Student: The target is the transcription elongation factor GreA/GreB C-terminal domain-containing protein from Bacteria candidate phyla.

Target sequence: MNQKVQTKNNSNSTIKIGIPFTCKNSLGKNYTFTIVPEKDSDIYHNKISAYSALGKAILDKSIGEKTKVEAPGGKYEVKILKILNRYG

Starting nanobody sequence: EVQLVESGGGLVQPGGSLRLSCTTSTSIFSDFVMGWYRQAPGKQRELVASILSERRINYADSMKGRFTISRDNARNTVFLEMNNLTTEDTAVYYCNALYKFPLVPSKNYWGQGTQVTVSS

Folding the sequences together gives this model.
Amino acid sequence: MNQKVQTKNNSNSTIKIGIPFTCKNSLGKNYTFTIVPEKDSDIYHNKISAYSALGKAILDKSIGEKTKVEAPGGKYEVKILKILNRYG
Amino acid sequence: EVQLVESGGGLVQPGGSLRLSCTTSTSIFSDFVMGWYRQAPGKQRELVASILSERRINYADSMKGRFTISRDNARNTVFLEMNNLTTEDTAVYYCNALYKFPLVPSKNYWGQGTQVTVSS
Repeated sequence: MNQKVQTKNNSNSTIKIGIPFTCKNSLGKNYTFTIVPEKDSDIYHNKISAYSALGKAILDKSIGEKTKVEAPGGKYEVKILKILNRYG
Repeated sequence: EVQLVESGGGLVQPGGSLRLSCTTSTSIFSDFVMGWYRQAPGKQRELVASILSERRINYADSMKGRFTISRDNARNTVFLEMNNLTTEDTAVYYCNALYKFPLVPSKNYWGQGTQVTVSS
């Protein structure tokens, strides 16, 4: 029996650098991002820096939390849906 | 509100070089695709170069090998080094910052422009 890389406790887990997460905006669209070091940032592959507007707002947040993101052109809200590991 | 301030334009002889700078007023500079555009009188504004990171740089074909875009995220600054200038490079050069994330509509910000004149 394969032992799954444990992502259980996603409701208690927090967003960490290197671990993909899924979130949605107030319009309901789902997106998956990974927080990475700034030199590796690449929005075209959904890799965001911890210093980005989204990264600053969402780092260390838990599944189910909502947070406001202050971005150019206005503020928007995101909700954390899922914290994924690379093998889940 | 993002503010963009260009500097470094001026008069230069053909074959000369010039370095443009553009400084921004944002704490999230690394989120932006930074770019340089130019507009000669009576012509449409055209892309010169854009940069997200050292691995994501785009140049217009006509600028190949003569122009180099770079950025310094610690100083919120994007640069354009222009070499081997000709009279055809005379234009107003505009700094652009594009905020493009899938969660929100994209947003462009433009500087006021800096004049580059190549004349003997």

All structures and changes in binding here are computed predictions, not measurements.

The first design is p.Tyr109Lys, numbering sequentially along each chain. What happens?

Tutor: Tyr109, in the binder's CDR3, rests on target Pro72. The swap comes out behind the starting design in the prediction. No reliable pose emerges, so it is only an inference that lysine misses the ring's packing against proline.

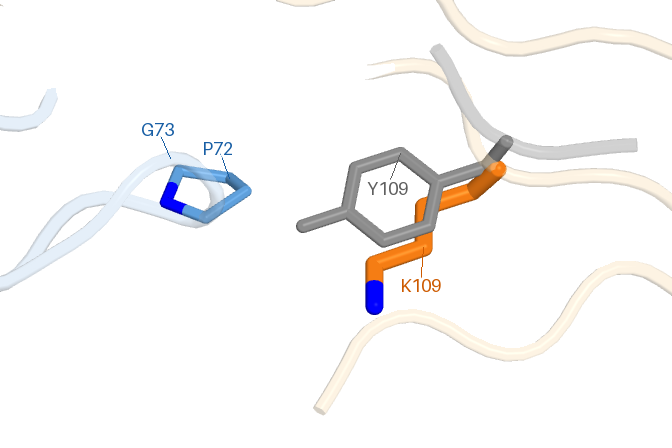
The p.Tyr109Lys site near target Pro72 and Gly73, with the old side chain gray, the new one orange and target residues blue. In every panel, a dashed line is a polar contact in that particular model; a bond that most other predictions lack is treated as absent in the text.

Student: What about p.Phe101His, also in CDR3?

Tutor: Phe101 lies against target Ile43 and Ile48. Histidine comes out ahead in the prediction, and this becomes the working design. His101 meets target Phe33 and Ile43, while binder Val104 and Lys107 gain contacts and Leu103 loses some. The smaller, more polar ring may let the loop settle differently.

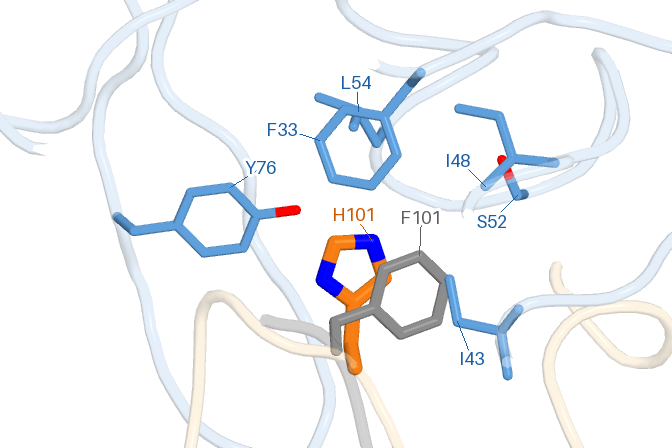
The p.Phe101His site among target Phe33, Ile43 and Ile48.

Student: How does p.Leu52Val fare on that background?

Tutor: Leu52, in CDR2, touches target Asp42 and Tyr44. In the prediction this design comes out far ahead, so the swap is kept. Valine retains Tyr44, and binder Ser53 gains a hydrogen bond to the backbone of target Ser41. A shorter side chain probably lets CDR2 sit closer.

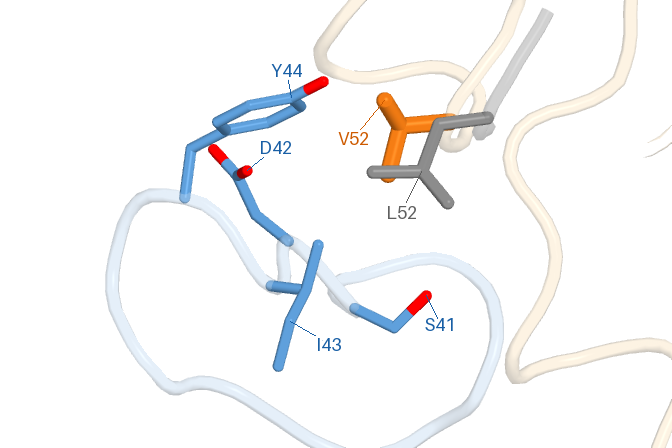
A view of p.Leu52Val with target Ser41, Asp42 and Tyr44.

Student: And the CDR3 pair p.Tyr99Phe/p.His101Ala?

Tutor: Tyr99 covers target Ala71 and Pro72, and His101 meets target Phe33 and Ile43. Together the swaps come out far behind the working design in the prediction. Phe99 keeps the same partners, but Ala101 only grazes Ile43. Losing the histidine ring is a plausible cause, though the two effects cannot be separated.

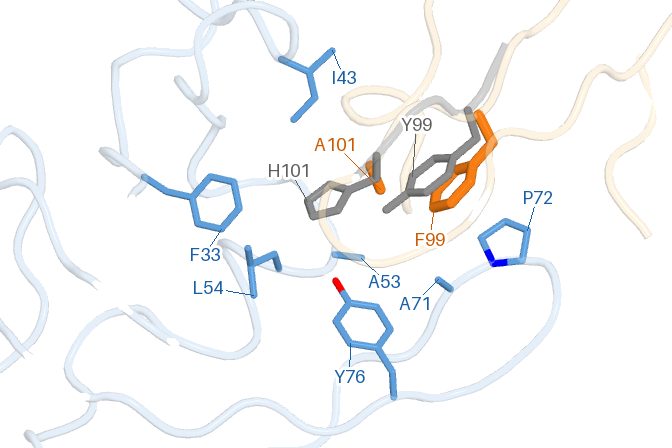
The p.Tyr99Phe/p.His101Ala sites with target Phe33, Ile43, Ala71 and Pro72.

Student: What does p.Tyr99Arg do?

Tutor: It replaces that same ring over target Ala71 and Pro72, and comes out far behind in the prediction. The binder's placement is too uncertain to assign contacts. A flexible, charged side chain may be a poor match for this nonpolar patch.

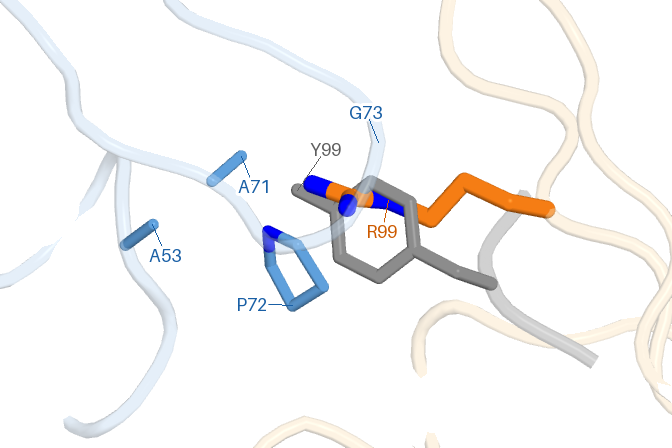
A close-up of p.Tyr99Arg beside target Ala71, Pro72 and Gly73.

Student: How about p.Ser30His/p.Leu103Phe?

Tutor: Ser30, in CDR1, touches target Glu38 and hydrogen-bonds to target Ser49. Leu103, in CDR3, sits among target Asn25, Tyr31, Phe33 and Tyr76. The pair comes out far ahead in the prediction, and both join the working design.

His30 hydrogen-bonds to Glu38 and leans on target Tyr51. Phe103 keeps leucine's partners and adds target Cys23, Lys24 and Val78, so its broad ring seems to fill this largely hydrophobic strand surface better. Elsewhere in CDR1, Ser27 gains a hydrogen bond to target Glu70, and Ile28 shifts onto target Glu70 and Ala71. Neither swap can take the credit alone.

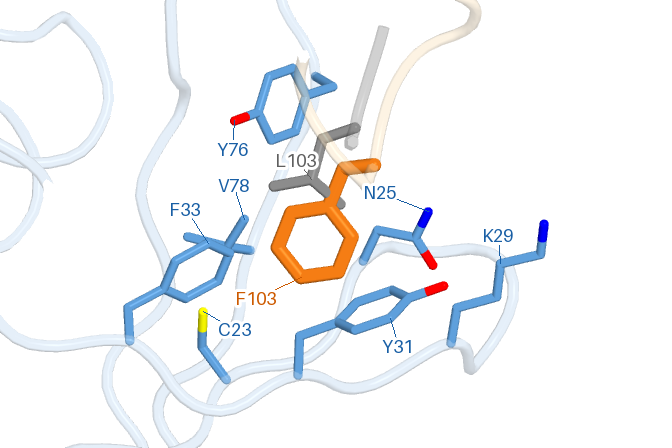
The p.Leu103Phe site among target Cys23, Asn25, Tyr31, Phe33, Tyr76 and Val78.

Student: What follows from p.Phe32Glu in CDR1?

Tutor: Phe32 only brushes target Pro72. The design comes out far behind in the prediction. Glutamate brushes it too, but binder Ser27 and Ile28 lose their contacts with target Glu70 and Ala71. The phenylalanine may matter mainly as a support for the loop's shape.

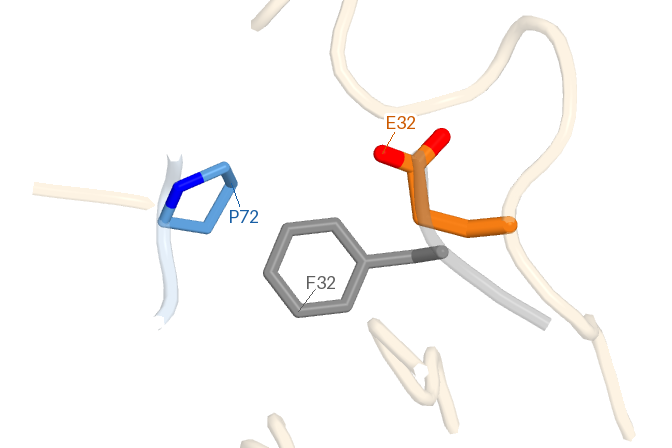
A view of p.Phe32Glu next to target Pro72.

Student: And p.Tyr99Leu?

Tutor: Tyr99 still spans target Ala71 and Pro72. With leucine, the design comes out far behind in the prediction. Leu99 reaches only Pro72, and CDR1 again lets go of target Glu70 and Ala71. Being hydrophobic is apparently not enough here, and tyrosine's flat shape and reach may matter.

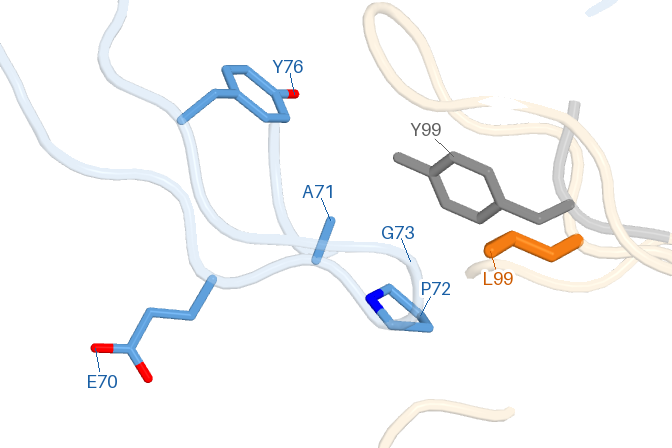
The p.Tyr99Leu site with target Glu70, Ala71 and Pro72.

Student: Back in CDR2, what does p.Val52Pro give?

Tutor: Val52 rests against target Tyr44. Proline comes out far behind in the prediction. It still meets Tyr44, so the local contact does not explain the result. CDR1 loses target Glu70 and Ala71, perhaps because proline's constrained backbone alters how the loops sit together.

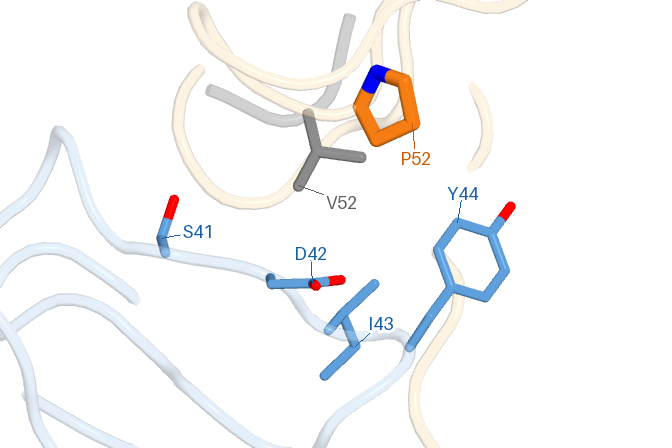
A close-up of p.Val52Pro near target Asp42, Ile43 and Tyr44.

Student: How does p.Arg55His compare?

Tutor: Arg55, in CDR2, forms a salt bridge with target Asp40. It also lies against target Lys39, a like charge, and their backbones share a hydrogen bond. The design comes out about level in the prediction, so arginine stays. His55 keeps the Lys39 contacts and hydrogen-bonds to Asp40. Relief of repulsion may offset the lost salt bridge.

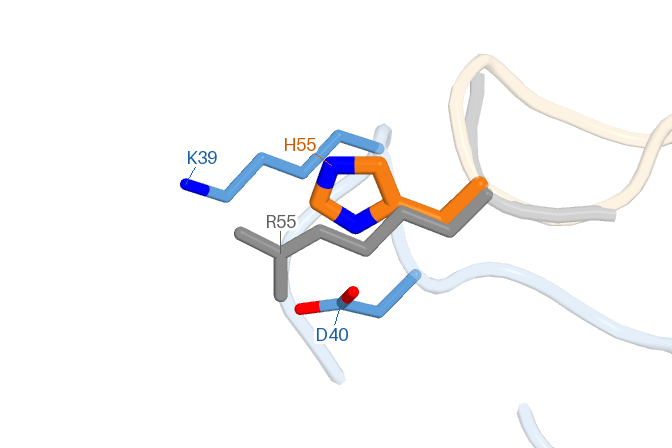
The p.Arg55His site beside target Lys39 and Asp40.

Student: What about p.His30Arg/p.Tyr99Gln?

Tutor: His30 engages target Glu38 and Tyr51, while Tyr99 covers target Ala71 and Pro72. In the prediction, this pair comes out far behind. Arg30 keeps Tyr51 and makes a salt bridge with Glu38. Gln99 touches Pro72 and hydrogen-bonds to its backbone, but loses Ala71. The earlier single swaps at 99 make the missing tyrosine the likelier cause, although arginine's own effect is unknown.

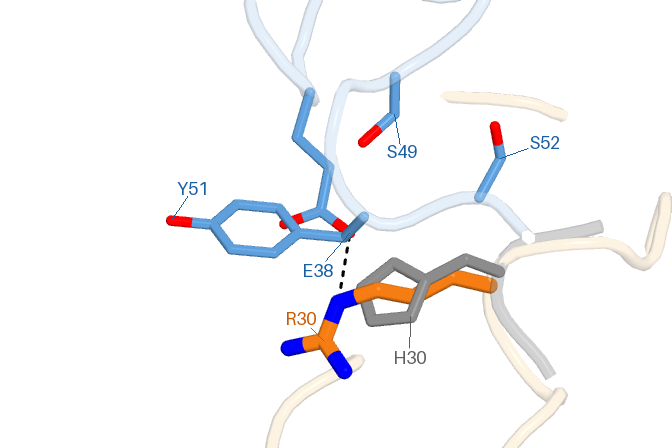
A view of p.His30Arg with target Glu38, Ser49 and Tyr51.

Student: What does p.Tyr99Arg do now that the binder carries His30 and Phe103?

Tutor: The tyrosine's partners remain target Ala71 and Pro72, and arginine again comes out far behind in the prediction. This time there is a pose to read: Arg99 hydrogen-bonds to the Pro72 backbone but loses the packing. A polar bond seems a poor substitute for the ring.

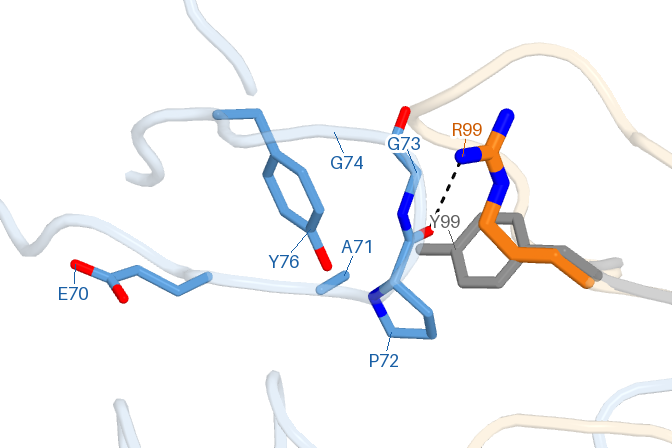
The p.Tyr99Arg site near target Glu70, Ala71, Pro72 and Tyr76.

Student: And p.Pro102Leu, further along CDR3?

Tutor: Pro102 nestles against target Tyr31, Phe33 and Ile43. Leucine comes out behind in the prediction. It keeps the aromatic partners but loses Ile43, and binder His101 slips off Phe33. Proline's rigidity probably holds this turn in a shape that serves its neighbor too.

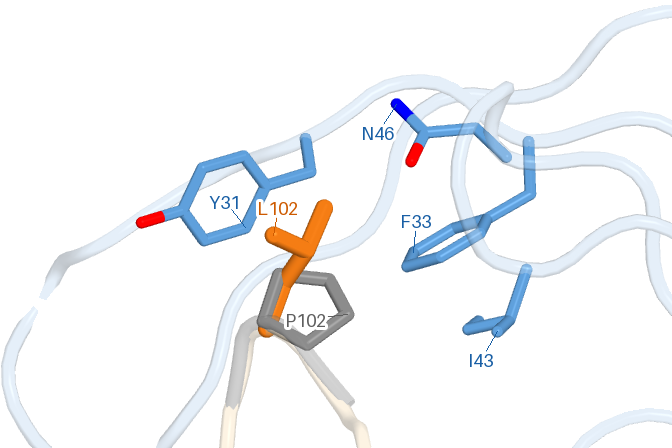
A close-up of p.Pro102Leu among target Tyr31, Phe33 and Ile43.

Student: What happens with p.Ile28Val?

Tutor: Ile28, in CDR1, lies along target Glu70, Ala71 and Pro72. The prediction has valine coming out far behind. It touches only Pro72, and binder Ser27 loses its hydrogen bond to Glu70. Isoleucine's extra carbon may supply the reach that seats the loop along this stretch.

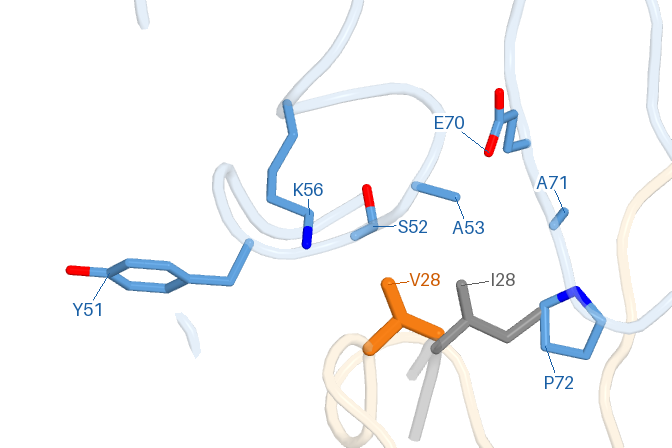
The p.Ile28Val site with target Glu70, Ala71 and Pro72.

Student: How does the charge reversal p.Lys100Glu fare?

Tutor: Lys100, in CDR3, lies across target Ile43 and Tyr44. This design comes out behind in the prediction. Glu100 keeps only Tyr44, and CDR1 loses target Glu70 and Ala71. Lysine has no salt bridge to the target here, so its long hydrocarbon stem may be what counts, though charge could also contribute.

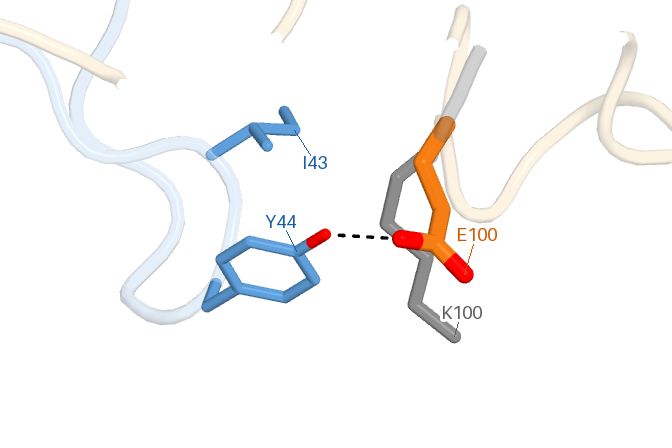
A view of p.Lys100Glu beside target Ile43 and Tyr44.

Student: What about p.Asp31Asn?

Tutor: Asp31, in CDR1, touches target Ser52 and Ala53 and hydrogen-bonds to the Ala53 backbone. Asparagine comes out far behind in the prediction, with no dependable pose to inspect. Ala53 begins a helix, where exposed backbone NH groups generally welcome a negative charge, so a neutral amide may serve less well.

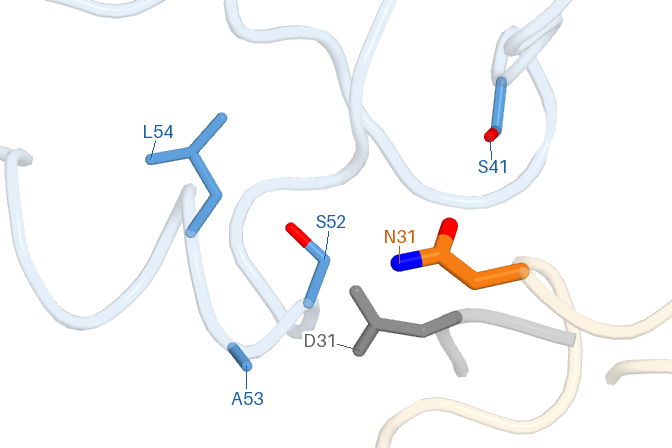
The p.Asp31Asn site near target Ser52, Ala53 and Leu54.

Student: And p.Phe32Asn?

Tutor: Phe32 has just its glancing contact with target Pro72. In the prediction the swap comes out far behind. Asn32 skims Pro72 as well, while CDR1 loses target Glu70 and Ala71. Since neutral asparagine behaves like glutamate here, the missing hydrophobic ring is a likelier cause than charge.

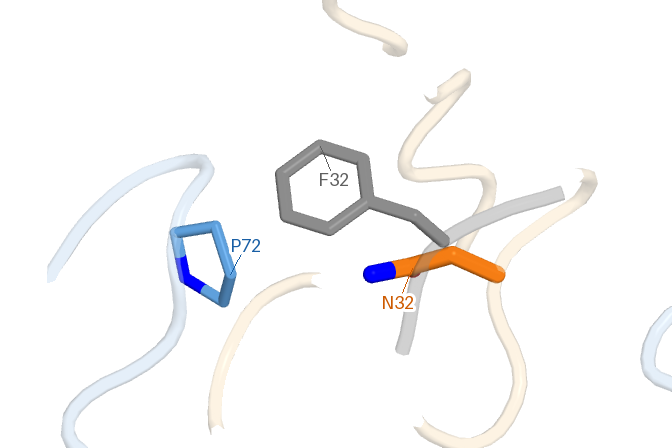
A close-up of p.Phe32Asn with target Pro72.

Student: What does p.Arg56Tyr change?

Tutor: Arg56, in CDR2, lies against target Asp42 and forms a salt bridge with it. Tyrosine comes out roughly even in the prediction, and the working design is unchanged. Tyr56 rests on target Asp40 and Asp42, so wider packing may make up for the lost charge pair.

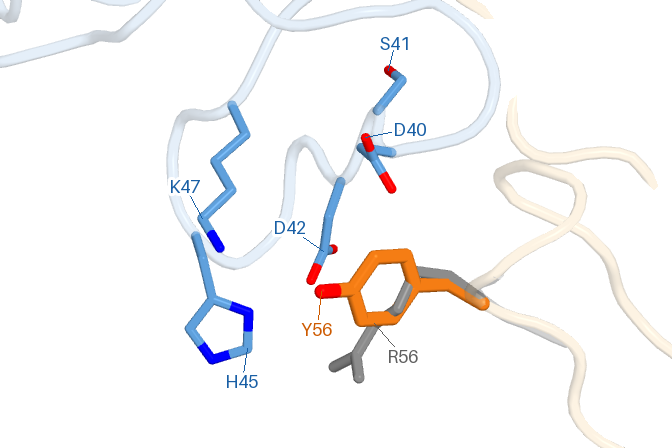
The p.Arg56Tyr site beside target Asp40, Asp42 and His45.

Student: How about p.Glu54Ser?

Tutor: Glu54, also in CDR2, leans on target Lys39. The design comes out neither clearly ahead nor behind in the prediction, so glutamate stays. Serine scarcely reaches Lys39, which suggests that this side-chain contact contributes little.

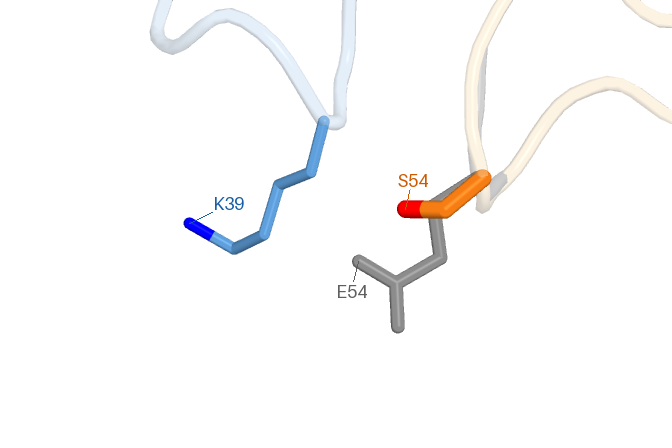
A view of p.Glu54Ser next to target Lys39.

Student: Which design is best overall?

Tutor: The one carrying p.Ser30His/p.Leu52Val/p.Phe101His/p.Leu103Phe. It comes out far ahead of the starting nanobody in the prediction, with a confidently modelled interface.

Its sequence is: EVQLVESGGGLVQPGGSLRLSCTTSTSIFHDFVMGWYRQAPGKQRELVASIVSERRINYADSMKGRFTISRDNARNTVFLEMNNLTTEDTAVYYCNALYKHPFVPSKNYWGQGTQVTVSS

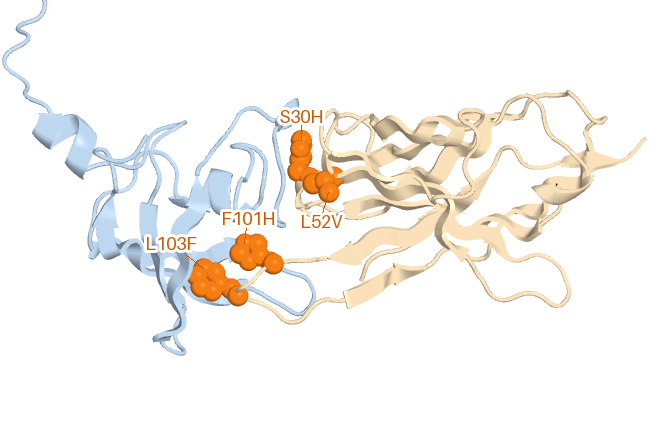
The whole final complex, with the target pale blue, the binder pale orange and the side chains that differ from the start as orange spheres.

Student: So what does this target want from a binder?

Tutor: The predictions favor a run of rings in CDR3. His101 and a rigid Pro102 meet target Phe33 and Ile43, and Phe103 spreads over the strand surface around target Tyr31 and Tyr76, although its benefit is seen only together with His30. Beside them, the binder's long Lys100 is preferred to glutamate.

Around target Glu70, Ala71 and Pro72, they favor close packing by binder Tyr99 and Ile28, a hydrogen bond from Ser27, and Phe32 as a likely loop support. Elsewhere in CDR1, they favor an acidic Asp31 at the start of the target helix, with His30 reaching target Glu38 and Tyr51. In CDR2, a compact Val52 suits target Tyr44, while binder positions 54, 55 and 56 each tolerate the one alternative tried.

The predictions argue against replacing the binder's Phe32, Tyr99 or Tyr109 with the charged or polar residues tried, shortening Ile28 or neutralizing Asp31. They also disfavor leucine at 99 or 102 and proline at 52, so each hydrophobic contact seems to need a side chain of suitable shape.